Engineer: How does a nanobody grip a surface that mixes greasy methionines and isoleucines with charged side chains and exposed backbone, where burying a polar group without a partner has a cost? Our target is a dATP/dGTP diphosphohydrolase N-terminal domain-containing protein.

Target sequence: MSTKTKMKPLPKWFNGDVYPKGGTVENIFTGEPAELNANELSMYDLIMGLTMILERTGYRSEKLMKDHRRGLDWFRRANALAYMILLD

Starting nanobody: QVQLVETGGGLVQPGGSLRLSCTASGFTYSIHWRTWYRQAPGKQRELVAVINANESIINYTDSVRGRFTISRDNTKNMVYLQMNSLKPEDTAVYYCNVYYSNSWGQGTQVTVSS

Predicted starting complex, target first:
């Protein structure tokens, strides 16, 4: 399932924070850890921020929803194991 | 554990302005989003504003859009909320927070009354 591969480049539409290195991130509900490379961490951070905006402000633009969906799709293809642990 | 201190609240007339400040500590580099929330008497706490570390993504709840501005100074680890054109409906205790933190400071009271 999970294999060590080259770091998938962030897509051109990415506008979040770019992290210089990866790290361990825990699922916010279960505490289960996942290891992320720098780009996966960058996308994870964006996904979680967009989720907060969508769920907690009531603000829903077409662009915001599209970026959230594209971010989830990118992340699933980049690291399916981490996706299942962190984002399901 | 995240530790949060909000300052800058007070009593102001409608149409006035206030600037809130927030210090936050005890979090890791993986928690970069900063937020402001408010809670009026008898109401649920609501997200007011959010900003990411590079300031490329900033958002507000509809009732404050155009009147409030969130900003940050990453060198001082400070977050601000500039509140202009204040209305009685903005009366609440204001809290800053970090990402999905479940730890809260005491907040700062903002009262808008003539």
């Amino acid at each position: 399932m999970s294999t060590k591969t080259k770091m998938k480049p962030l897509p051109k539409w990415f506008n979040g924070d770019v992290y210089p290195k990866g790290g361990t991130v825990e699922n916010i509900f279960t505490g289960e850890p996942a290891e992320l490379n720098a780009n996966e961490l960058s996308m994870y951070d964006l996904i979680m921020g967009l989720t907060m905006i969508l769920e907690r402000t009531g603000y829903r633009s077409e662009k915001l929803m599209k970026d959230h969906r594209r971010g989830l799709d990118w992340f699933r293809r980049a690291n399916a194991l981490a996706y299942m642990i962190l984002l399901d | 554990q995240v530790q949060l201190v909000e300052t800058g609240g007070g009593l102001v007339q409608p149409g006035g302005s206030l600037r809130l400040s927030c210090t936050a500590s005890g979090f890791t580099y993986s928690i970069h989003w900063r937020t402001w929330y408010r809670q009026a008497p008898g109401k649920q706490r609501e997200l007011v504003a959010v900003i990411n570390a590079n300031e490329s993504i900033i958002n507000y709840t509809d009732s404050v859009r155009g009147r409030f501005t969130i900003s940050r100074d990453n060198t001082k680890n400070m977050v601000y909320l500039q509140m202009n054109s204040l209305k009685p409906e903005d009366t609440a205790v204001y809290y800053c927070n970090v990402y999905y933190s479940n730890s809260w400071g005491q907040g700062t009271q903002v009262t808008v009354s003539s």

Analyst: Every structure and binding outcome here comes from computation rather than experiment. Numbering is sequential along each chain, not by an antibody scheme. Initially, binder Trp33 in CDR1 hydrogen-bonds to Asp45 on a target helix, CDR2 meets the target loop from Asn15 to Asp17, and the CDR3 tyrosines lie against target Met48.

Engineer: What does Y29E/T35M in CDR1 do?

Analyst: It is expected to enhance affinity, and becomes the template, the best design so far on which variants are built. Position 29 has no stable target contact either way, and Met35 rests on target Met52 as threonine did. Elsewhere, binder Asp62 gains a salt bridge to target Arg60, while binder Tyr37 loses its hydrogen bond to target Arg56. The substituted residues' own contacts don't explain the gain.

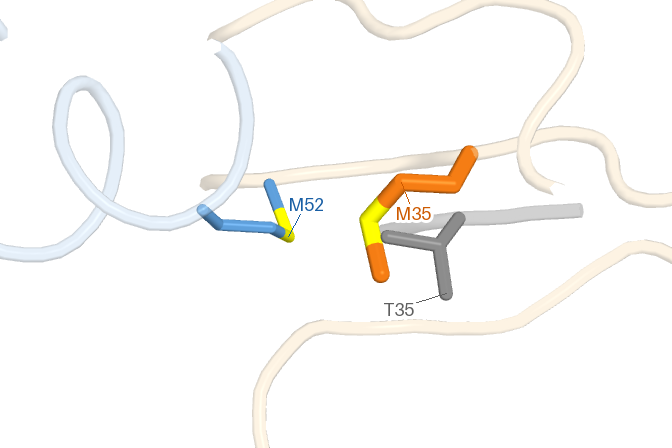
T35M beside target Met52, with the old side chain gray, the new one orange and the target blue. In every panel, a dashed line is a polar contact in that particular model; the text goes by what most predictions agree on, which may be fewer bonds.

Engineer: And N54Y/I57Y in CDR2?

Analyst: Computed binding goes down sharply. Asn54 hydrogen-bonds to the backbone of target Asn15 and Gly16; Tyr54 gives that up to lie against Asp17 and Tyr19. Position 57 leaves target Asn15 for Leu50 and Ile53, and the pose shifts. The rings may be too bulky for CDR2's original fit.

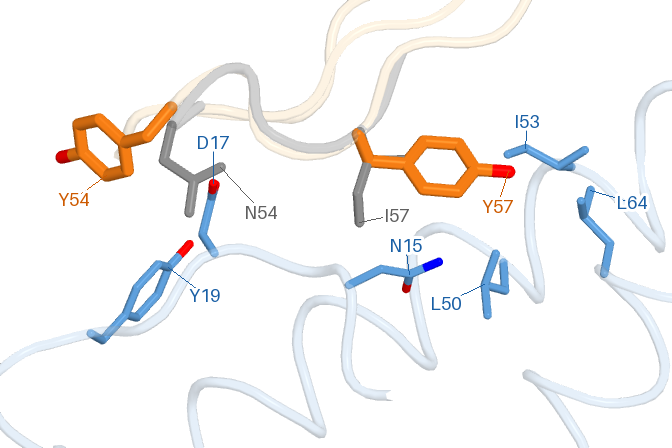
N54Y/I57Y near target Asn15, Asp17, Tyr19 and Ile53, with the old binder laid onto the new pose.

Engineer: What about H32N/W33A/A53H/I57N, across CDR1 and CDR2?

Analyst: That is predicted to be very harmful, leaving no reliable binding geometry. In the template, His32 hydrogen-bonds to target Asp17, while Trp33 bonds to target Asp45 and covers Leu46, Gly49 and Ile53. Alanine cannot replace that broad ring, a plausible cause, though the substitutions aren't separated.

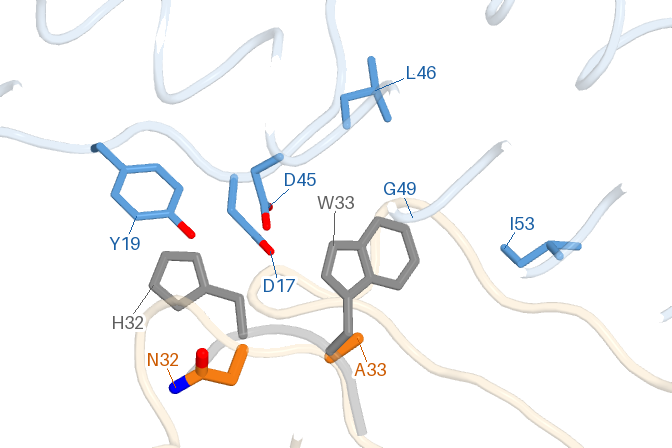
W33A and H32N laid onto the earlier pose, near target Asp17, Tyr19, Asp45 and Gly49.

Engineer: How does S56M/I57V/Y99A/Y100L fare, in CDR2 and CDR3?

Analyst: It is expected to reduce affinity greatly, and the variant cannot be placed with confidence. The template's Ser56 and Ile57 meet target Asn15, and its Tyr99 lies on target Met48 and Met52, hydrogen-bonding to the Met48 backbone. Binder Tyr100 only grazes the target. Disturbing both loops together may remove too much support.

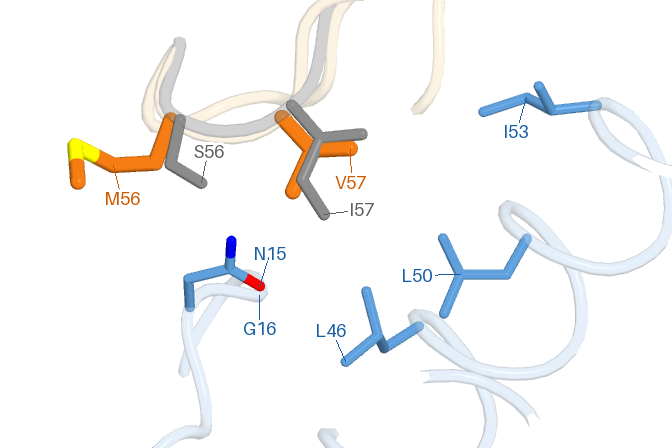
I57V and S56M near target Asn15, Gly16 and Leu46.

Engineer: Take H32F/W33S/N52H/N59M, in CDR1 and CDR2.

Analyst: Computed binding falls steeply, with no dependable pose. The template's His32 and Asn52 hydrogen-bond to target Asp17, its Trp33 bonds to target Asp45, and its Asn59 touches target Ile53. Replacing partners of both aspartates at once is probably costly, since a buried carboxylate needs donors in place of water.

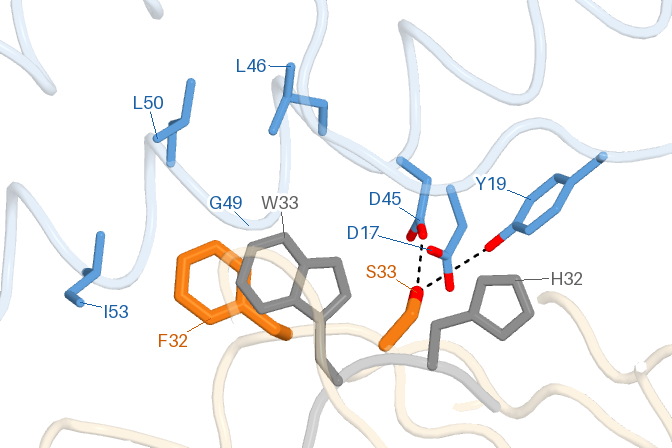
W33S and H32F near target Asp17, Tyr19, Asp45 and Gly49.

Engineer: What happens with V50A in CDR2 and Y99N in CDR3?

Analyst: V50A/Y99N is predicted to be harmful. Ala50 still touches target Ile53, but Asn99 only brushes the helix where tyrosine covers target Met48 and Met52. Binder His32 and Asn52 also lose hydrogen bonds to target Asp17. Methionine pairs well with aromatic rings, so the missing ring may contribute.

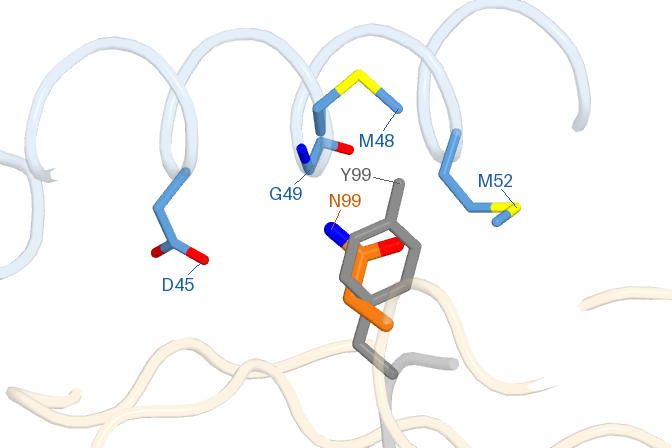
Y99N beside target Asp45, Met48 and Met52.

Engineer: And A53K/N54S in CDR2?

Analyst: Computed binding goes up, making this the template. Lys53 keeps alanine's backbone hydrogen bond to target Asp17, with no salt bridge evident. Ser54 also keeps its backbone bond, but trades asparagine's bonds to the target Asn15 and Gly16 backbone for a side-chain bond to Asp17. A small hydroxyl plausibly suits that carboxylate, though neither substitution is isolated.

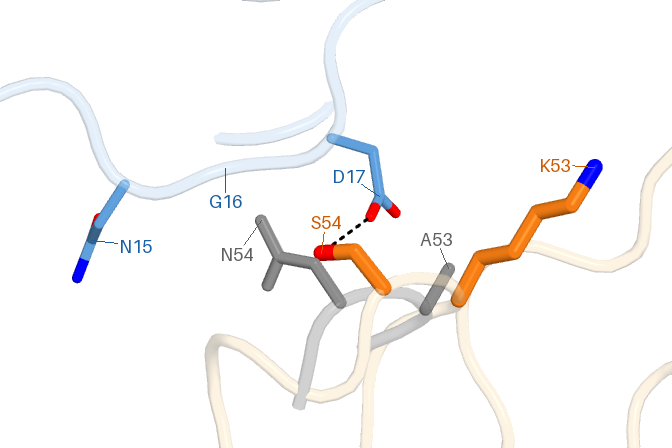
N54S and A53K beside target Asn15, Gly16 and Asp17.

Engineer: What of K53L/Y99F, in CDR2 and CDR3?

Analyst: The pair is expected to reduce affinity. Leu53 retains the backbone bond to target Asp17, and Phe99 still covers target Met48 and Met52, so the local contacts offer no explanation. The cost may be indirect: binder His32 lets go of target Asp17, and binder Trp33 loses its bond to the target Asp45 backbone.

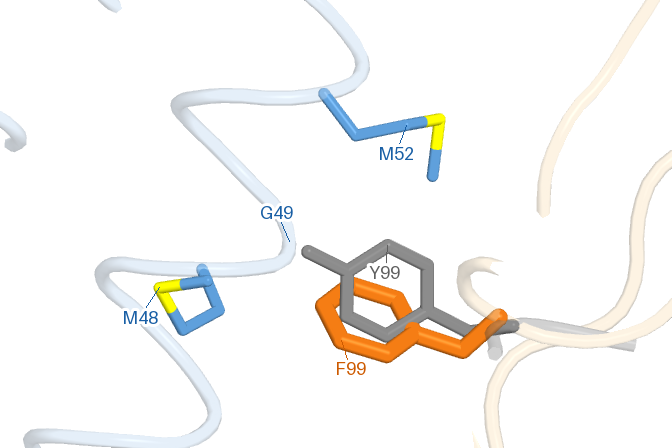
Y99F beside target Met48, Gly49 and Met52.

Engineer: How about H32L/Y100G, in CDR1 and CDR3?

Analyst: It is predicted to be harmful. Leu32 touches target Tyr19 but cannot reproduce histidine's hydrogen bonds to Asp17 and Tyr19. Gly100 has no side chain to replace tyrosine against target Ile28 and Met48. Either loss could matter.

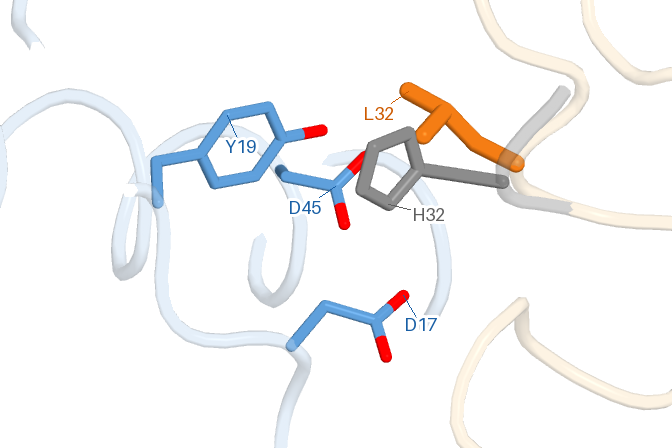
H32L near target Asp17, Tyr19 and Asp45.

Engineer: What does E29S/S30I/I31F/M35T do, all in CDR1?

Analyst: This is predicted to be helpful, and is carried forward as the template. Positions 30 and 31 previously make no lasting contact. Now Ile30 meets target Tyr19 and Leu41, its backbone hydrogen-bonding to Tyr19, while Phe31 nestles among target Tyr19, Val25, Leu41, Tyr44 and Asp45. Ser29 stays unengaged, the restored Thr35 still touches target Met52, and binder His32 loses contacts with target Asp17 and Tyr19. Covering this largely hydrophobic patch probably outweighs those losses, although the substitutions share the credit.

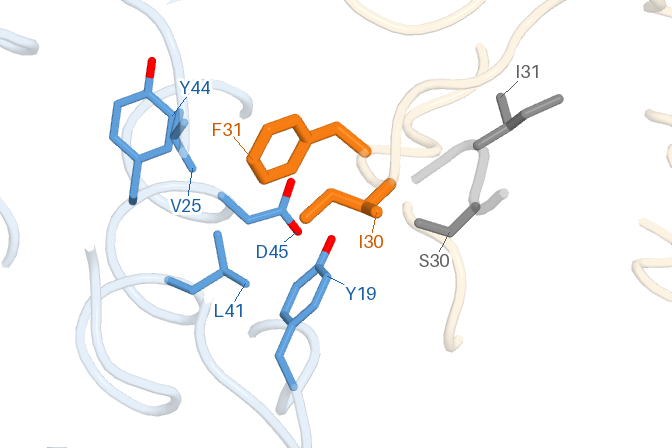
I31F and S30I near target Tyr19, Val25, Leu41 and Tyr44, with the old binder laid onto the new pose.

Engineer: And N52T/N59D in CDR2?

Analyst: Computed binding goes down a long way. Asn52 hydrogen-bonds to target Asp17, which Thr52 scarcely reaches. Position 59 moves from target Ile53 to target Tyr59, and binder Phe31 loses part of its patch. The missing donor may matter, as may placing a charge near a hydrophobic surface.

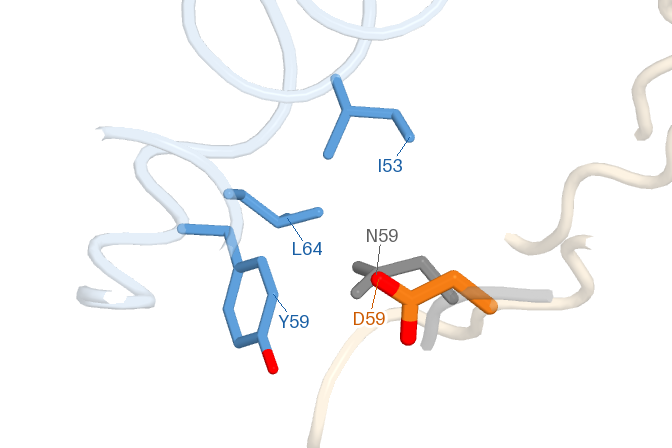
N59D near target Ile53, Tyr59 and Leu64.

Engineer: What about S56Y/I57F in the same loop?

Analyst: It is expected to reduce affinity substantially. Tyr56 touches target Asn15 but lacks serine's hydrogen bond to its backbone. Phe57 keeps isoleucine's contact with target Asn15 and adds Leu46, Leu50, Ile53 and Leu64. Extra contact is no guarantee: as with Tyr57 earlier, the added bulk may disturb the fit, though both rings come with another substitution.

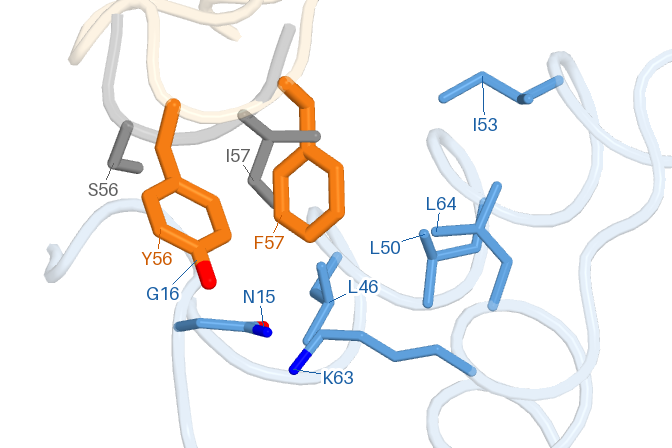
I57F and S56Y near target Asn15, Leu46, Leu50 and Ile53.

Engineer: How does W33S/S54R fare, in CDR1 and CDR2?

Analyst: It is predicted to be severely harmful, and no trustworthy pose emerges. The substitutions remove the indole that bonds to target Asp45 and covers Gly49 and Met52, plus the hydroxyl that bonds to target Asp17. Glycine leaves a hollow on a helix, which tryptophan probably fills far better than serine.

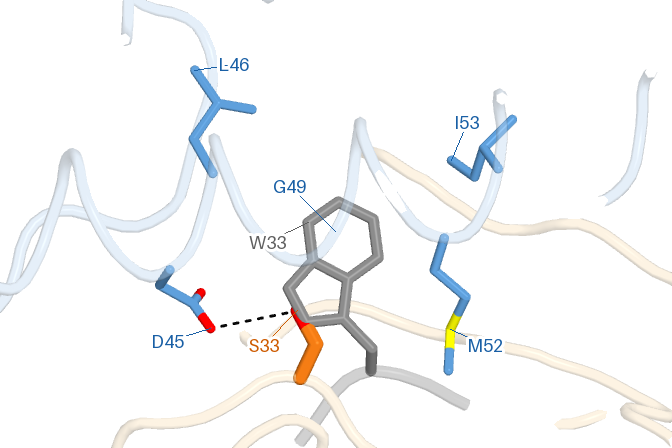
W33S beside target Asp45, Gly49 and Met52.

Engineer: Consider I30L/V50H, also in CDR1 and CDR2.

Analyst: Computed binding goes down. Leu30 keeps the backbone bond to target Tyr19 and the contact with Leu41, but no longer nestles against Tyr19. His50 touches target Ile53 as valine does, while binder Tyr37 and Leu47 lose packing against target Arg56. Altered branching or the larger, polar histidine could be responsible.

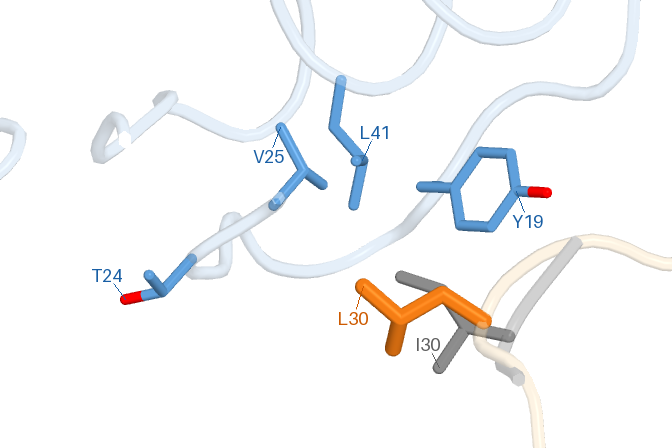
I30L near target Tyr19, Val25 and Leu41.

Engineer: And W33M/T35S/N59S/Y100R, spanning all the CDRs?

Analyst: Expected affinity drops markedly. Met33 merely skims target Gly49 and Met52, without tryptophan's bonds to Asp45. Ser35 loses target Met52, while Ser59 keeps target Ile53. Arg100 retains target Ile28 and bonds to Tyr44, but gives up tyrosine's hold on Met48 and Met52. Together, these changes probably loosen the grip on the helix.

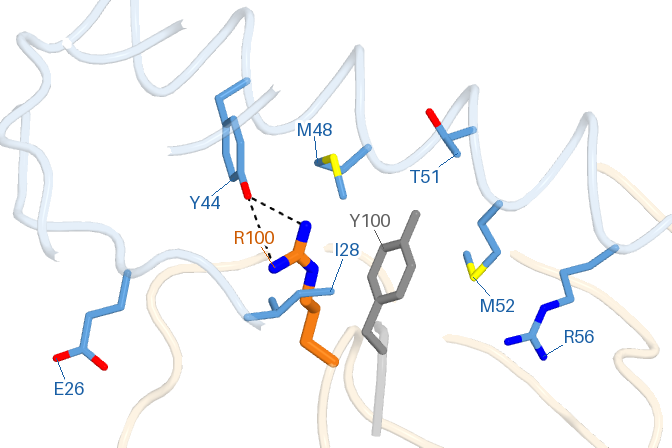
Y100R near target Ile28, Tyr44, Met48 and Met52.

Engineer: What does N52Y/Y99G do, in CDR2 and CDR3?

Analyst: That variant is predicted to be highly harmful. Tyr52 abandons asparagine's partner, target Asp17, for Asp45 and Leu46, bonding to the Leu46 backbone. Gly99 loses tyrosine's contact with target Met48, and CDR1 contacts rearrange. The new interactions apparently fail to repay the losses.

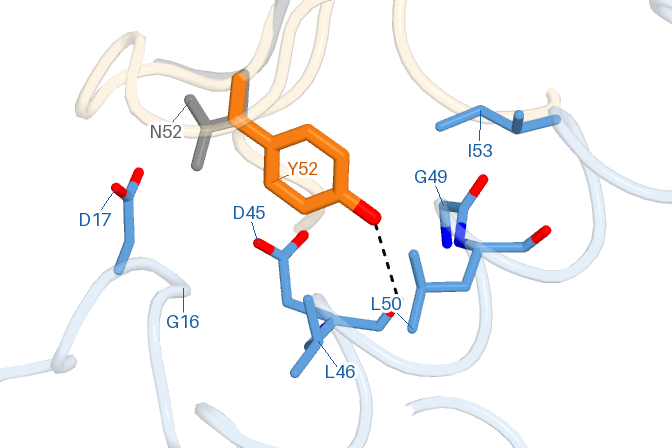
N52Y near target Asp17, Asp45 and Leu46.

Engineer: Which design is best overall?

Analyst: The template carrying Y29S/S30I/I31F/A53K/N54S relative to the start. Its predicted binding is far better, and its interface is modelled with confidence.

Final sequence: QVQLVETGGGLVQPGGSLRLSCTASGFTSIFHWRTWYRQAPGKQRELVAVINKSESIINYTDSVRGRFTISRDNTKNMVYLQMNSLKPEDTAVYYCNVYYSNSWGQGTQVTVSS

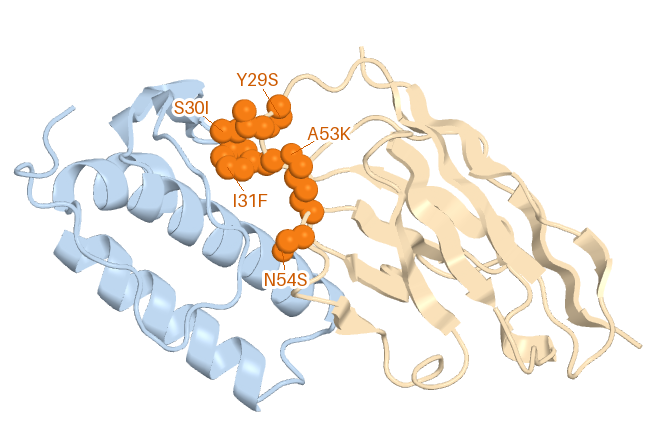
The final complex, with the target pale blue, the binder pale orange and side chains that differ from the start as orange spheres.

Engineer: So what does this target want from a binder?

Analyst: The predictions favor hydrophobic Ile30 and Phe31 on the patch around target Tyr19 and Leu41, and Trp33 lying over target Gly49 while bonding to Asp45. They favor compact polar residues in CDR2: Asn52 and Ser54 for target Asp17, and Ser56 for the target Asn15 backbone. Binder Tyr99 and Tyr100 supply aromatic cover around target Met48, while framework Tyr37 and Asp62 pair with target Arg56 and Arg60.

They disfavor variants that replace binder Trp33, strip the rings from 99 or 100, or put bulky side chains at 52, 54, 56 or 57. Because the substitutions come in groups, each preference is an inference, but the pattern is to cover the greasy patches while keeping hydrogen-bond partners on both target aspartates.